Designing a minibinder against an alphaproteobacterial membrane protein

The target was an integral membrane protein from Alphaproteobacteria, possibly just one domain of it.

Target sequence: MKTDRDSGKVRQRRRIELRGIALFGAVALSGILSTSAAHAGLRVCNGSVDLVNVAIGYETDEGMRTEGWWTITANACSQVLQEPLEKARYYLHVADGFGESRLGGDITLCIREEKFVLFDGDQCWQRGLIEADFFQVETEGKQDWTVLLSYD

Starting binder, 70 residues: QRRRWYAIQKPEDLIAYLRERRDSDDKAQILAALSLFLEIKDVSEDEKEELLEVVREIFGEREEEEEEEQ

The two are predicted to dock like this:
Amino acid sequence: MKTDRDSGKVRQRRRIELRGIALFGAVALSGILSTSAAHAGLRVCNGSVDLVNVAIGYETDEGMRTEGWWTITANACSQVLQEPLEKARYYLHVADGFGESRLGGDITLCIREEKFVLFDGDQCWQRGLIEADFFQVETEGKQDWTVLLSYD
Amino acid sequence: QRRRWYAIQKPEDLIAYLRERRDSDDKAQILAALSLFLEIKDVSEDEKEELLEVVREIFGEREEEEEEEQ
Repeated sequence: MKTDRDSGKVRQRRRIELRGIALFGAVALSGILSTSAAHAGLRVCNGSVDLVNVAIGYETDEGMRTEGWWTITANACSQVLQEPLEKARYYLHVADGFGESRLGGDITLCIREEKFVLFDGDQCWQRGLIEADFFQVETEGKQDWTVLLSYD
Repeated sequence: QRRRWYAIQKPEDLIAYLRERRDSDDKAQILAALSLFLEIKDVSEDEKEELLEVVREIFGEREEEEEEEQ
């Protein structure tokens, strides 16, 4: 009997009657940093009830960089890149709480089970690393981008 | 059981997600994804209207079918 939706309300909002002064001042200061990292970067949000682990990839002067892990809880977001997005392509790898890759990929890059920062996405197993599928995030030239992950 | 995961980045991705899930029993999960998407993305008025139209096709039509039983 599904009918209506008790739609999940997105929590995050309305702390209106804070105690006044401290809240008011903090909010005002945040607005001054109009070019802050809060306006830029790559954000990944988990629209599911399960934990996800995320790794990112993008090109750098030292080669294709991959980095993990961000563990993102249900209905939460992580800012996985803080800097303005200046490349057209960024990559994401998504693993569920059991480590299974659940999102297809446009390219294969290297990861490690533990926290990592790696360069060069080639020859993973020759280097003792793991191959993982990363899907391409095309930011359309924008400085910030958000990807929502969800499941059926 | 492992479910299929979707990367939803643009309104058309969400529309495809919603349409593939029109017969899903987990409507709360679907609506939660819609709500979160609208909160985190800057969606144009035209895109929002299209999303709402899809939502009406999937979830709102149920109540109006008594109407069409003419």

The site consisted mainly of strands, including the target's C-terminal stretch from W145 to D152. The binder's strand paired with that stretch, and its first two helices lay alongside. All structures and effects on binding here were computed predictions, not measurements. Each design was built on the baseline, the best design up to that point, and compared with it.

1. Y6H changed a binder strand residue that made a backbone hydrogen bond with target S150. Against the baseline, predicted binding was about equivalent. H6 kept that bond, packed on target Y151 and D152, and hydrogen-bonded to D152. Binder E20 also came near D152, and the like charges may have offset any gain. The edit was not kept.

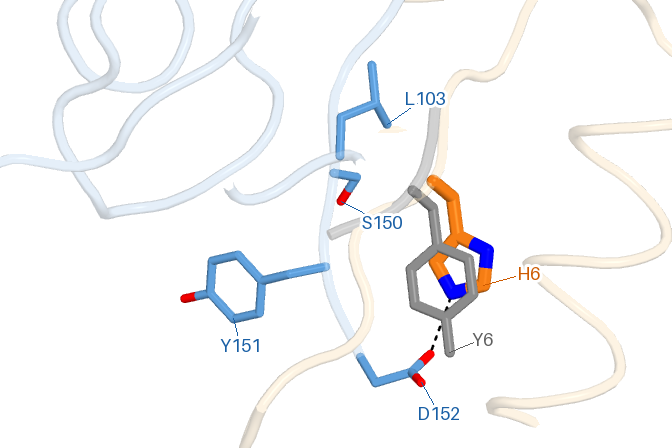
Y6H near target S150, Y151 and D152, with the old side chain gray, the new one orange and target residues blue. Dashes in these pictures mark polar contacts in a single prediction; the text follows the consensus of the predictions, so the two can differ.

2. L36Y replaced a second-helix leucine that rested on target L148. The edit neither helped nor hurt predicted binding. Y36 added contacts with target C45, G47 and N75, including a hydrogen bond to the N75 backbone, but binder Q29 lost its bond to target G47. The trade was apparently even, and leucine stayed.

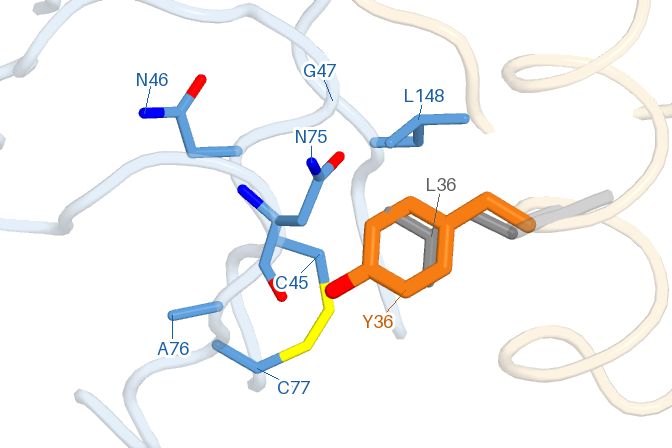
L36Y with target C45, G47, N75 and L148.

3. Y6H/A32F combined the strand edit with one at a second-helix alanine that had no steady target contact. Afterward, the binder was predicted to bind more tightly. F32 covered target C45, N75, A76 and C77, and H6 again bonded to D152. The pose shifted, bringing binder L36 onto target C45 but costing binder R4 and Y17 their hydrogen bonds. Since Y6H alone had been neutral, the ring filling an unused surface probably supplied the gain. This became the baseline.

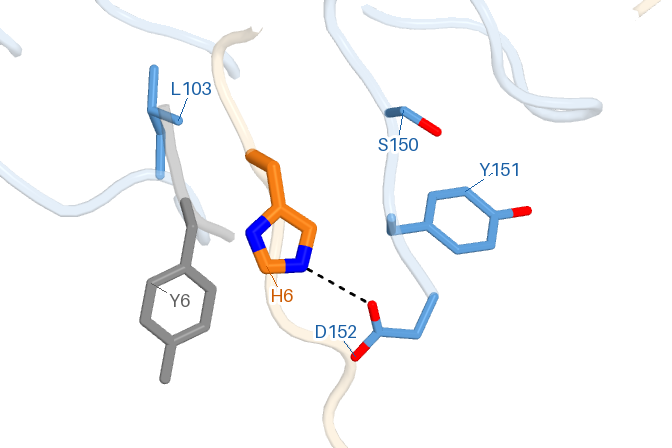
Y6H beside target S150, Y151 and D152.

4. A7E/D42E altered a strand alanine lying against target F135 and a loop aspartate that grazed target K142. The pair made predicted binding weaker and was dropped. E7 left F135 to pack and hydrogen-bond with target W145, while E42 had no steady contact. A carboxylate may have suited the greasy spot poorly, though neither edit was tested alone.

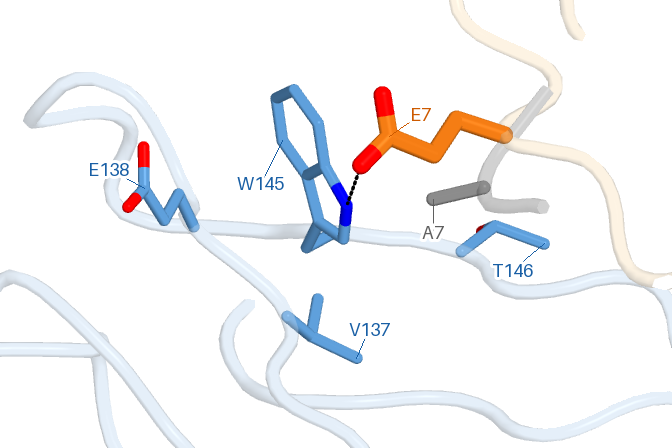
A7E near target V137, E138 and W145, with the old binder laid onto the new pose.

5. F32Y added a hydroxyl to the ring covering target C45, N75, A76 and C77. Predicted binding was weaker than the baseline's. No reliable pose emerged, so any explanation was tentative: the hydroxyl may have lacked room or a hydrogen-bonding partner. Phenylalanine remained.

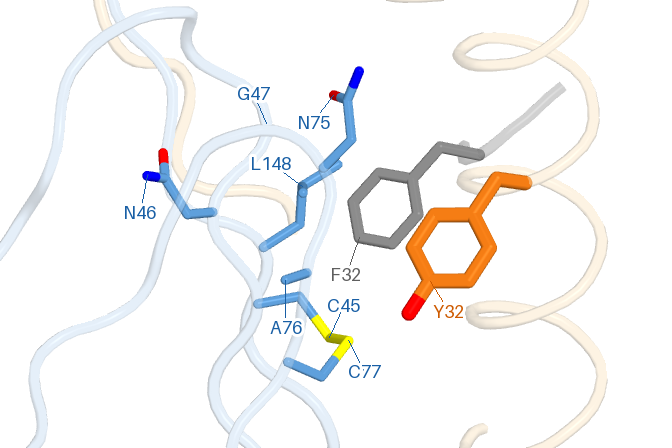
F32Y laid onto the earlier design's pose, near target C45, N75, A76 and C77.

6. R2H/R62E replaced a loop arginine that lay against target R102, despite their like charges, and a third-helix arginine with no steady contact. The edits neither helped nor hurt modelled binding. Neither new residue engaged the target, so relief from repulsion may have balanced the lost packing. The baseline stood.

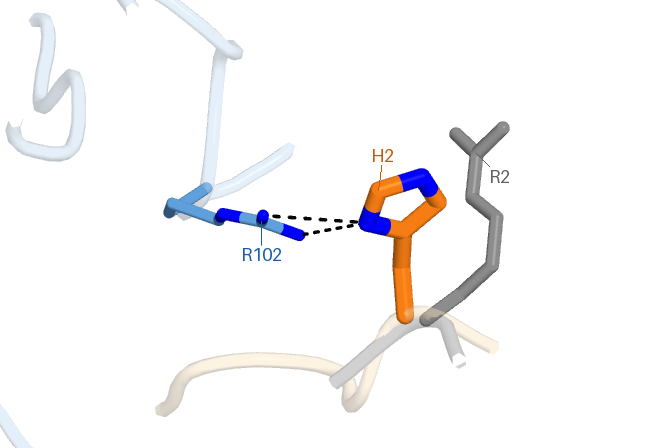
R2H near target R102.

7. L38K/E39S changed two second-helix residues: L38 had no steady target contact, and E39 formed a salt bridge with target R43. The binder was then expected to bind more loosely. K38 found no partner, S39 only brushed R43, and the pose moved, although binder R21 gained a salt bridge with target D152. Losing the R43 charge pair was a plausible cause, but L38K could have contributed. Both edits were discarded.

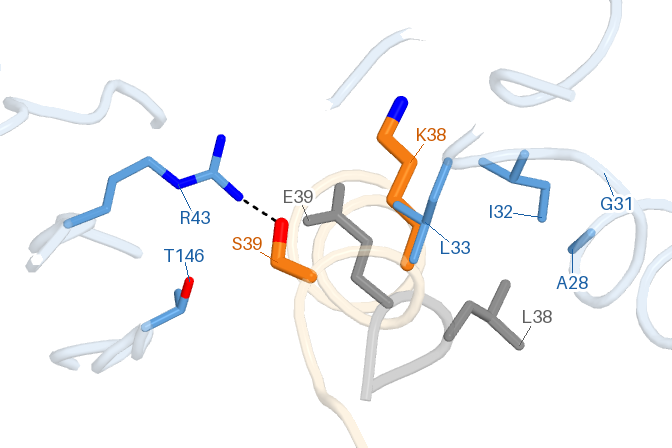
E39S and L38K, with target I32, L33, R43 and T146.

8. L31Q/K41H/D42R changed second-helix L31 and loop K41, neither in steady contact with the target, and D42, which skimmed target K142. Together they weakened predicted binding. Q31 made no steady contact, H41 packed on target T146, and R42 hydrogen-bonded to target H39. In the shifted pose, binder R4 and Y17 regained their hydrogen bonds, but F32 left target C45, A76 and C77. That packing seemed to matter more than the added bonds, and the design was set aside.

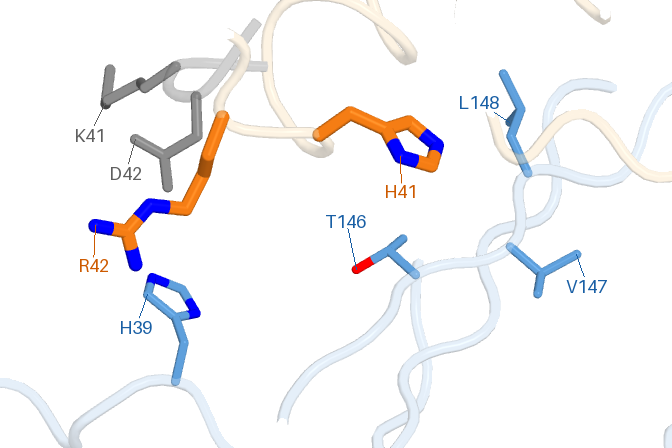
D42R and K41H near target H39 and T146, with the old binder laid onto the new pose.

9. Q29F replaced a second-helix glutamine that hydrogen-bonded to the backbone of target G47. Against the baseline, predicted binding was much stronger. F29 lay on target G47, L148 and S150, and binder F32 now reached G47 too. Binder Y17 bonded to target S150, and R21 formed a salt bridge with target D152. Glycine leaves the backbone exposed, and a flat ring probably covered it better than a flexible amide. This became the baseline.

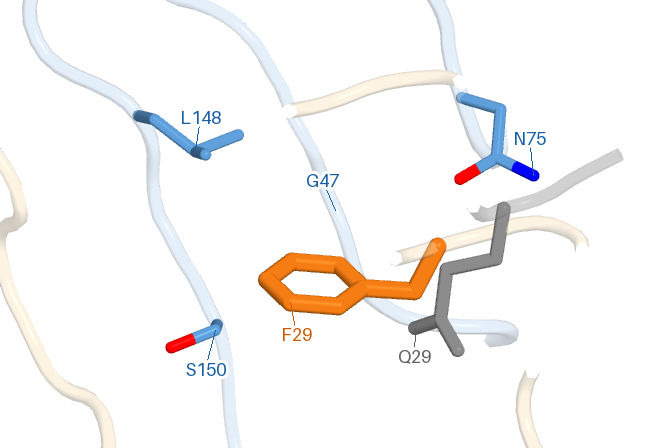
Q29F with target G47, L148 and S150.

10. R4E/L52R changed a strand arginine in faint contact with target S150, Y151 and D152, and a third-helix leucine with no steady contact. The pair helped predicted binding and was carried forward. E4 paired its backbone with target D152, while R52 stayed off the target. Binder L36 gained target C77, and Y17 stopped packing on target S150. Better strand pairing may have helped, but backbone bonds did not explain a preference for glutamate, and neither edit was isolated.

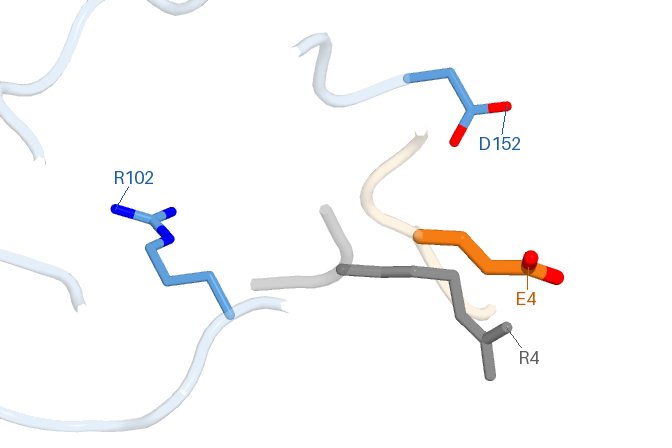
R4E near target R102 and D152.

11. L36M replaced the leucine now sitting on target C45, C77 and L148. After this edit, the binder was predicted to bind far more loosely. M36 kept C45 and L148 but traded C77 for T146, and binder Y17 gained a bond to the target Y151 backbone. These modest changes did not explain so large a loss, although methionine's flexibility may have been costly. Leucine was retained.

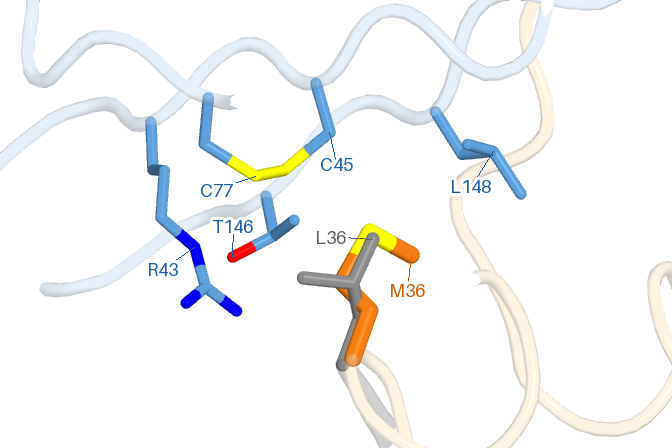
L36M among target C45, C77, T146 and L148.

12. I8Q/I40L/D42S altered strand I8, which both paired with and packed on target L148, loop I40, which grazed target R43 and T146, and D42, which touched target K142. The combination made predicted binding much weaker and was rejected. Q8 kept the backbone bond but lost the packing. L40 rested on T146, S42 still met K142, and binder R3 left target D152 for polar contacts with D50 and Y151. Losing nonpolar cover over L148 was a likely, though unisolated, cause.

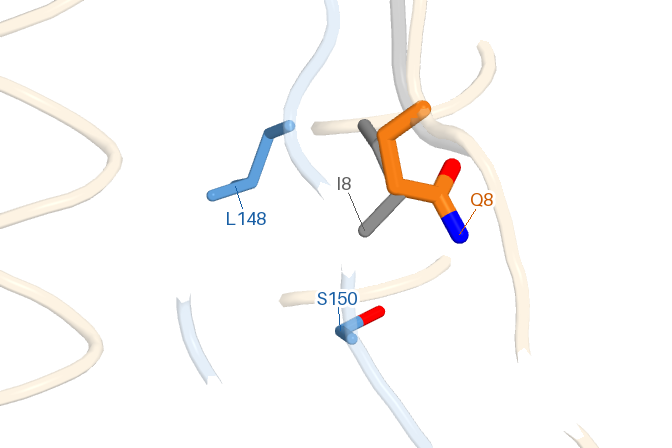
I8Q beside target L148 and S150.

13. R21M/F29L/F32L replaced the first-helix arginine against target D152 and both rings, which together spanned target C45, G47, N75 to C77, L148 and S150. Predicted binding was far weaker than the baseline's, and no dependable pose was found. Leucines may have been unable to cover the same broad surface, and methionine could not pair with the aspartate's charge. The effects could not be separated, and none of the edits was kept.

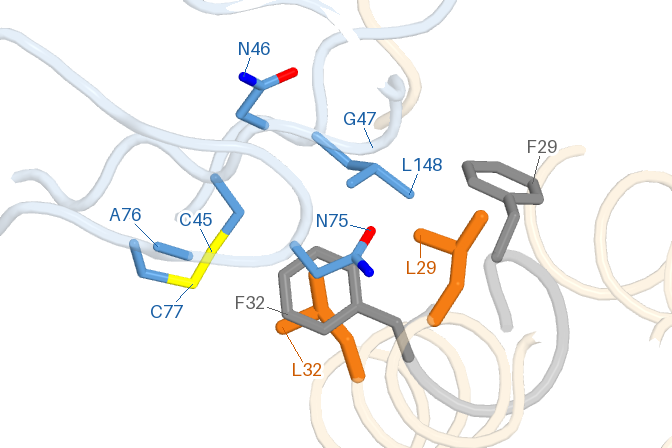
F32L and F29L near target C45, G47, N75, C77 and L148.

14. Q9L changed the loop glutamine just past the binder's strand, which hydrogen-bonded to target W145 and packed on W145 and V147. The edit hurt predicted binding badly. L9 held only V147, and binder L36 lost target C77. Leucine is similar in size but has no polar side-chain group, so the amide's bond to W145 was probably important. Glutamine stayed.

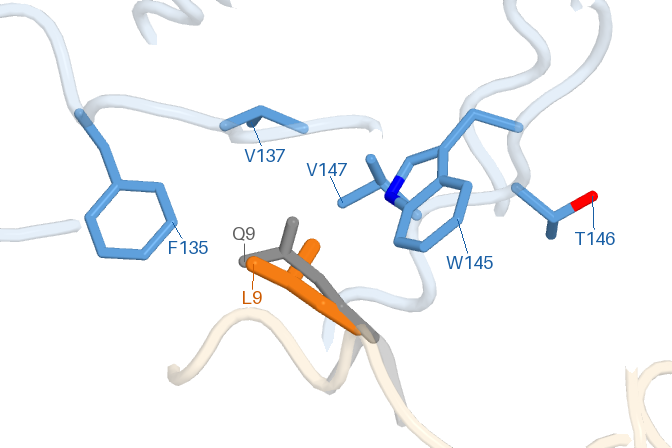
Q9L near target W145 and V147, with the old binder laid onto the new pose.

15. Q9H/F29L/L36M altered the glutamine on target W145 and V147, the ring on target G47, L148 and S150, and the leucine on target C45, C77 and L148. The binder was then expected to bind much more loosely, and its pose was too uncertain to interpret. L36M alone had already caused a large predicted loss, so little could be inferred about H9 or L29. The baseline was unchanged.

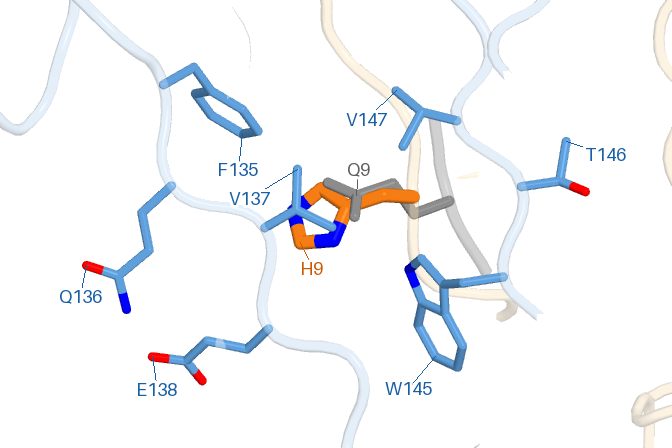
Q9H near target V137, W145 and V147.

16. R2K/R3M/L36V changed R2, now without steady contact, R3, which lay on target Y151 and D152, and L36, on target C45, C77 and L148. The edits made predicted binding stronger and were kept. K2 stayed free, and M3 held the same partners as R3. In a shifted pose, V36 touched only C45 among leucine's partners but made a backbone hydrogen bond to target R43, while binder I40 settled on target T146. The shorter side chain may have let the helix reseat, though no edit could be credited alone.

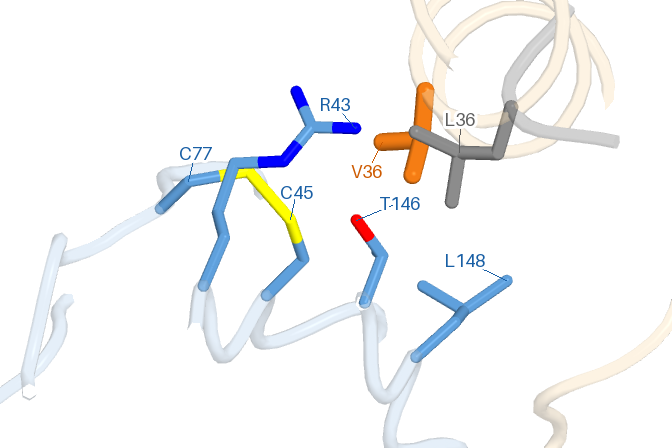
L36V with target R43, C45, C77, T146 and L148.

Design 16 was the best overall, with a confidently modelled interface and far stronger predicted binding than the start. It carried R2K/R3M/R4E/Y6H/Q29F/A32F/L36V/L52R.

Final binder: QKMEWHAIQKPEDLIAYLRERRDSDDKAFILFALSVFLEIKDVSEDEKEELREVVREIFGEREEEEEEEQ

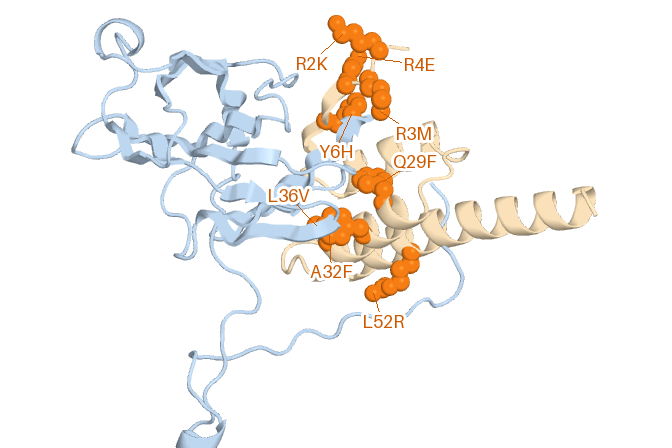
The final complex, with the target pale blue, the binder pale orange and side chains differing from the start as orange spheres.

The predictions favored a binder strand pairing through positions 4, 6 and 8 with target D152, S150 and L148. Along it, binder W5, never varied, packed broadly around target V52, L103 and Y151. Small A7 faced target F135, nonpolar I8 covered target L148, and the Q9 amide bonded to target W145.

On the second helix, the predictions favored phenylalanine at 29 and 32, spread over target G47, L148 and the patch around C45 and C77. Binder position 36 did well with leucine or, alongside other edits, valine, and it tolerated tyrosine before those rings arrived. Salt bridges from binder K10, R21 and E39 to target E140, D152 and R43 completed the modelled interface.

The clearest single edits to avoid were F32Y, L36M and Q9L. With less certainty, the predictions also disfavored polar side chains at 7 or 8, leucines in place of the two rings, and loss of the acid at 39.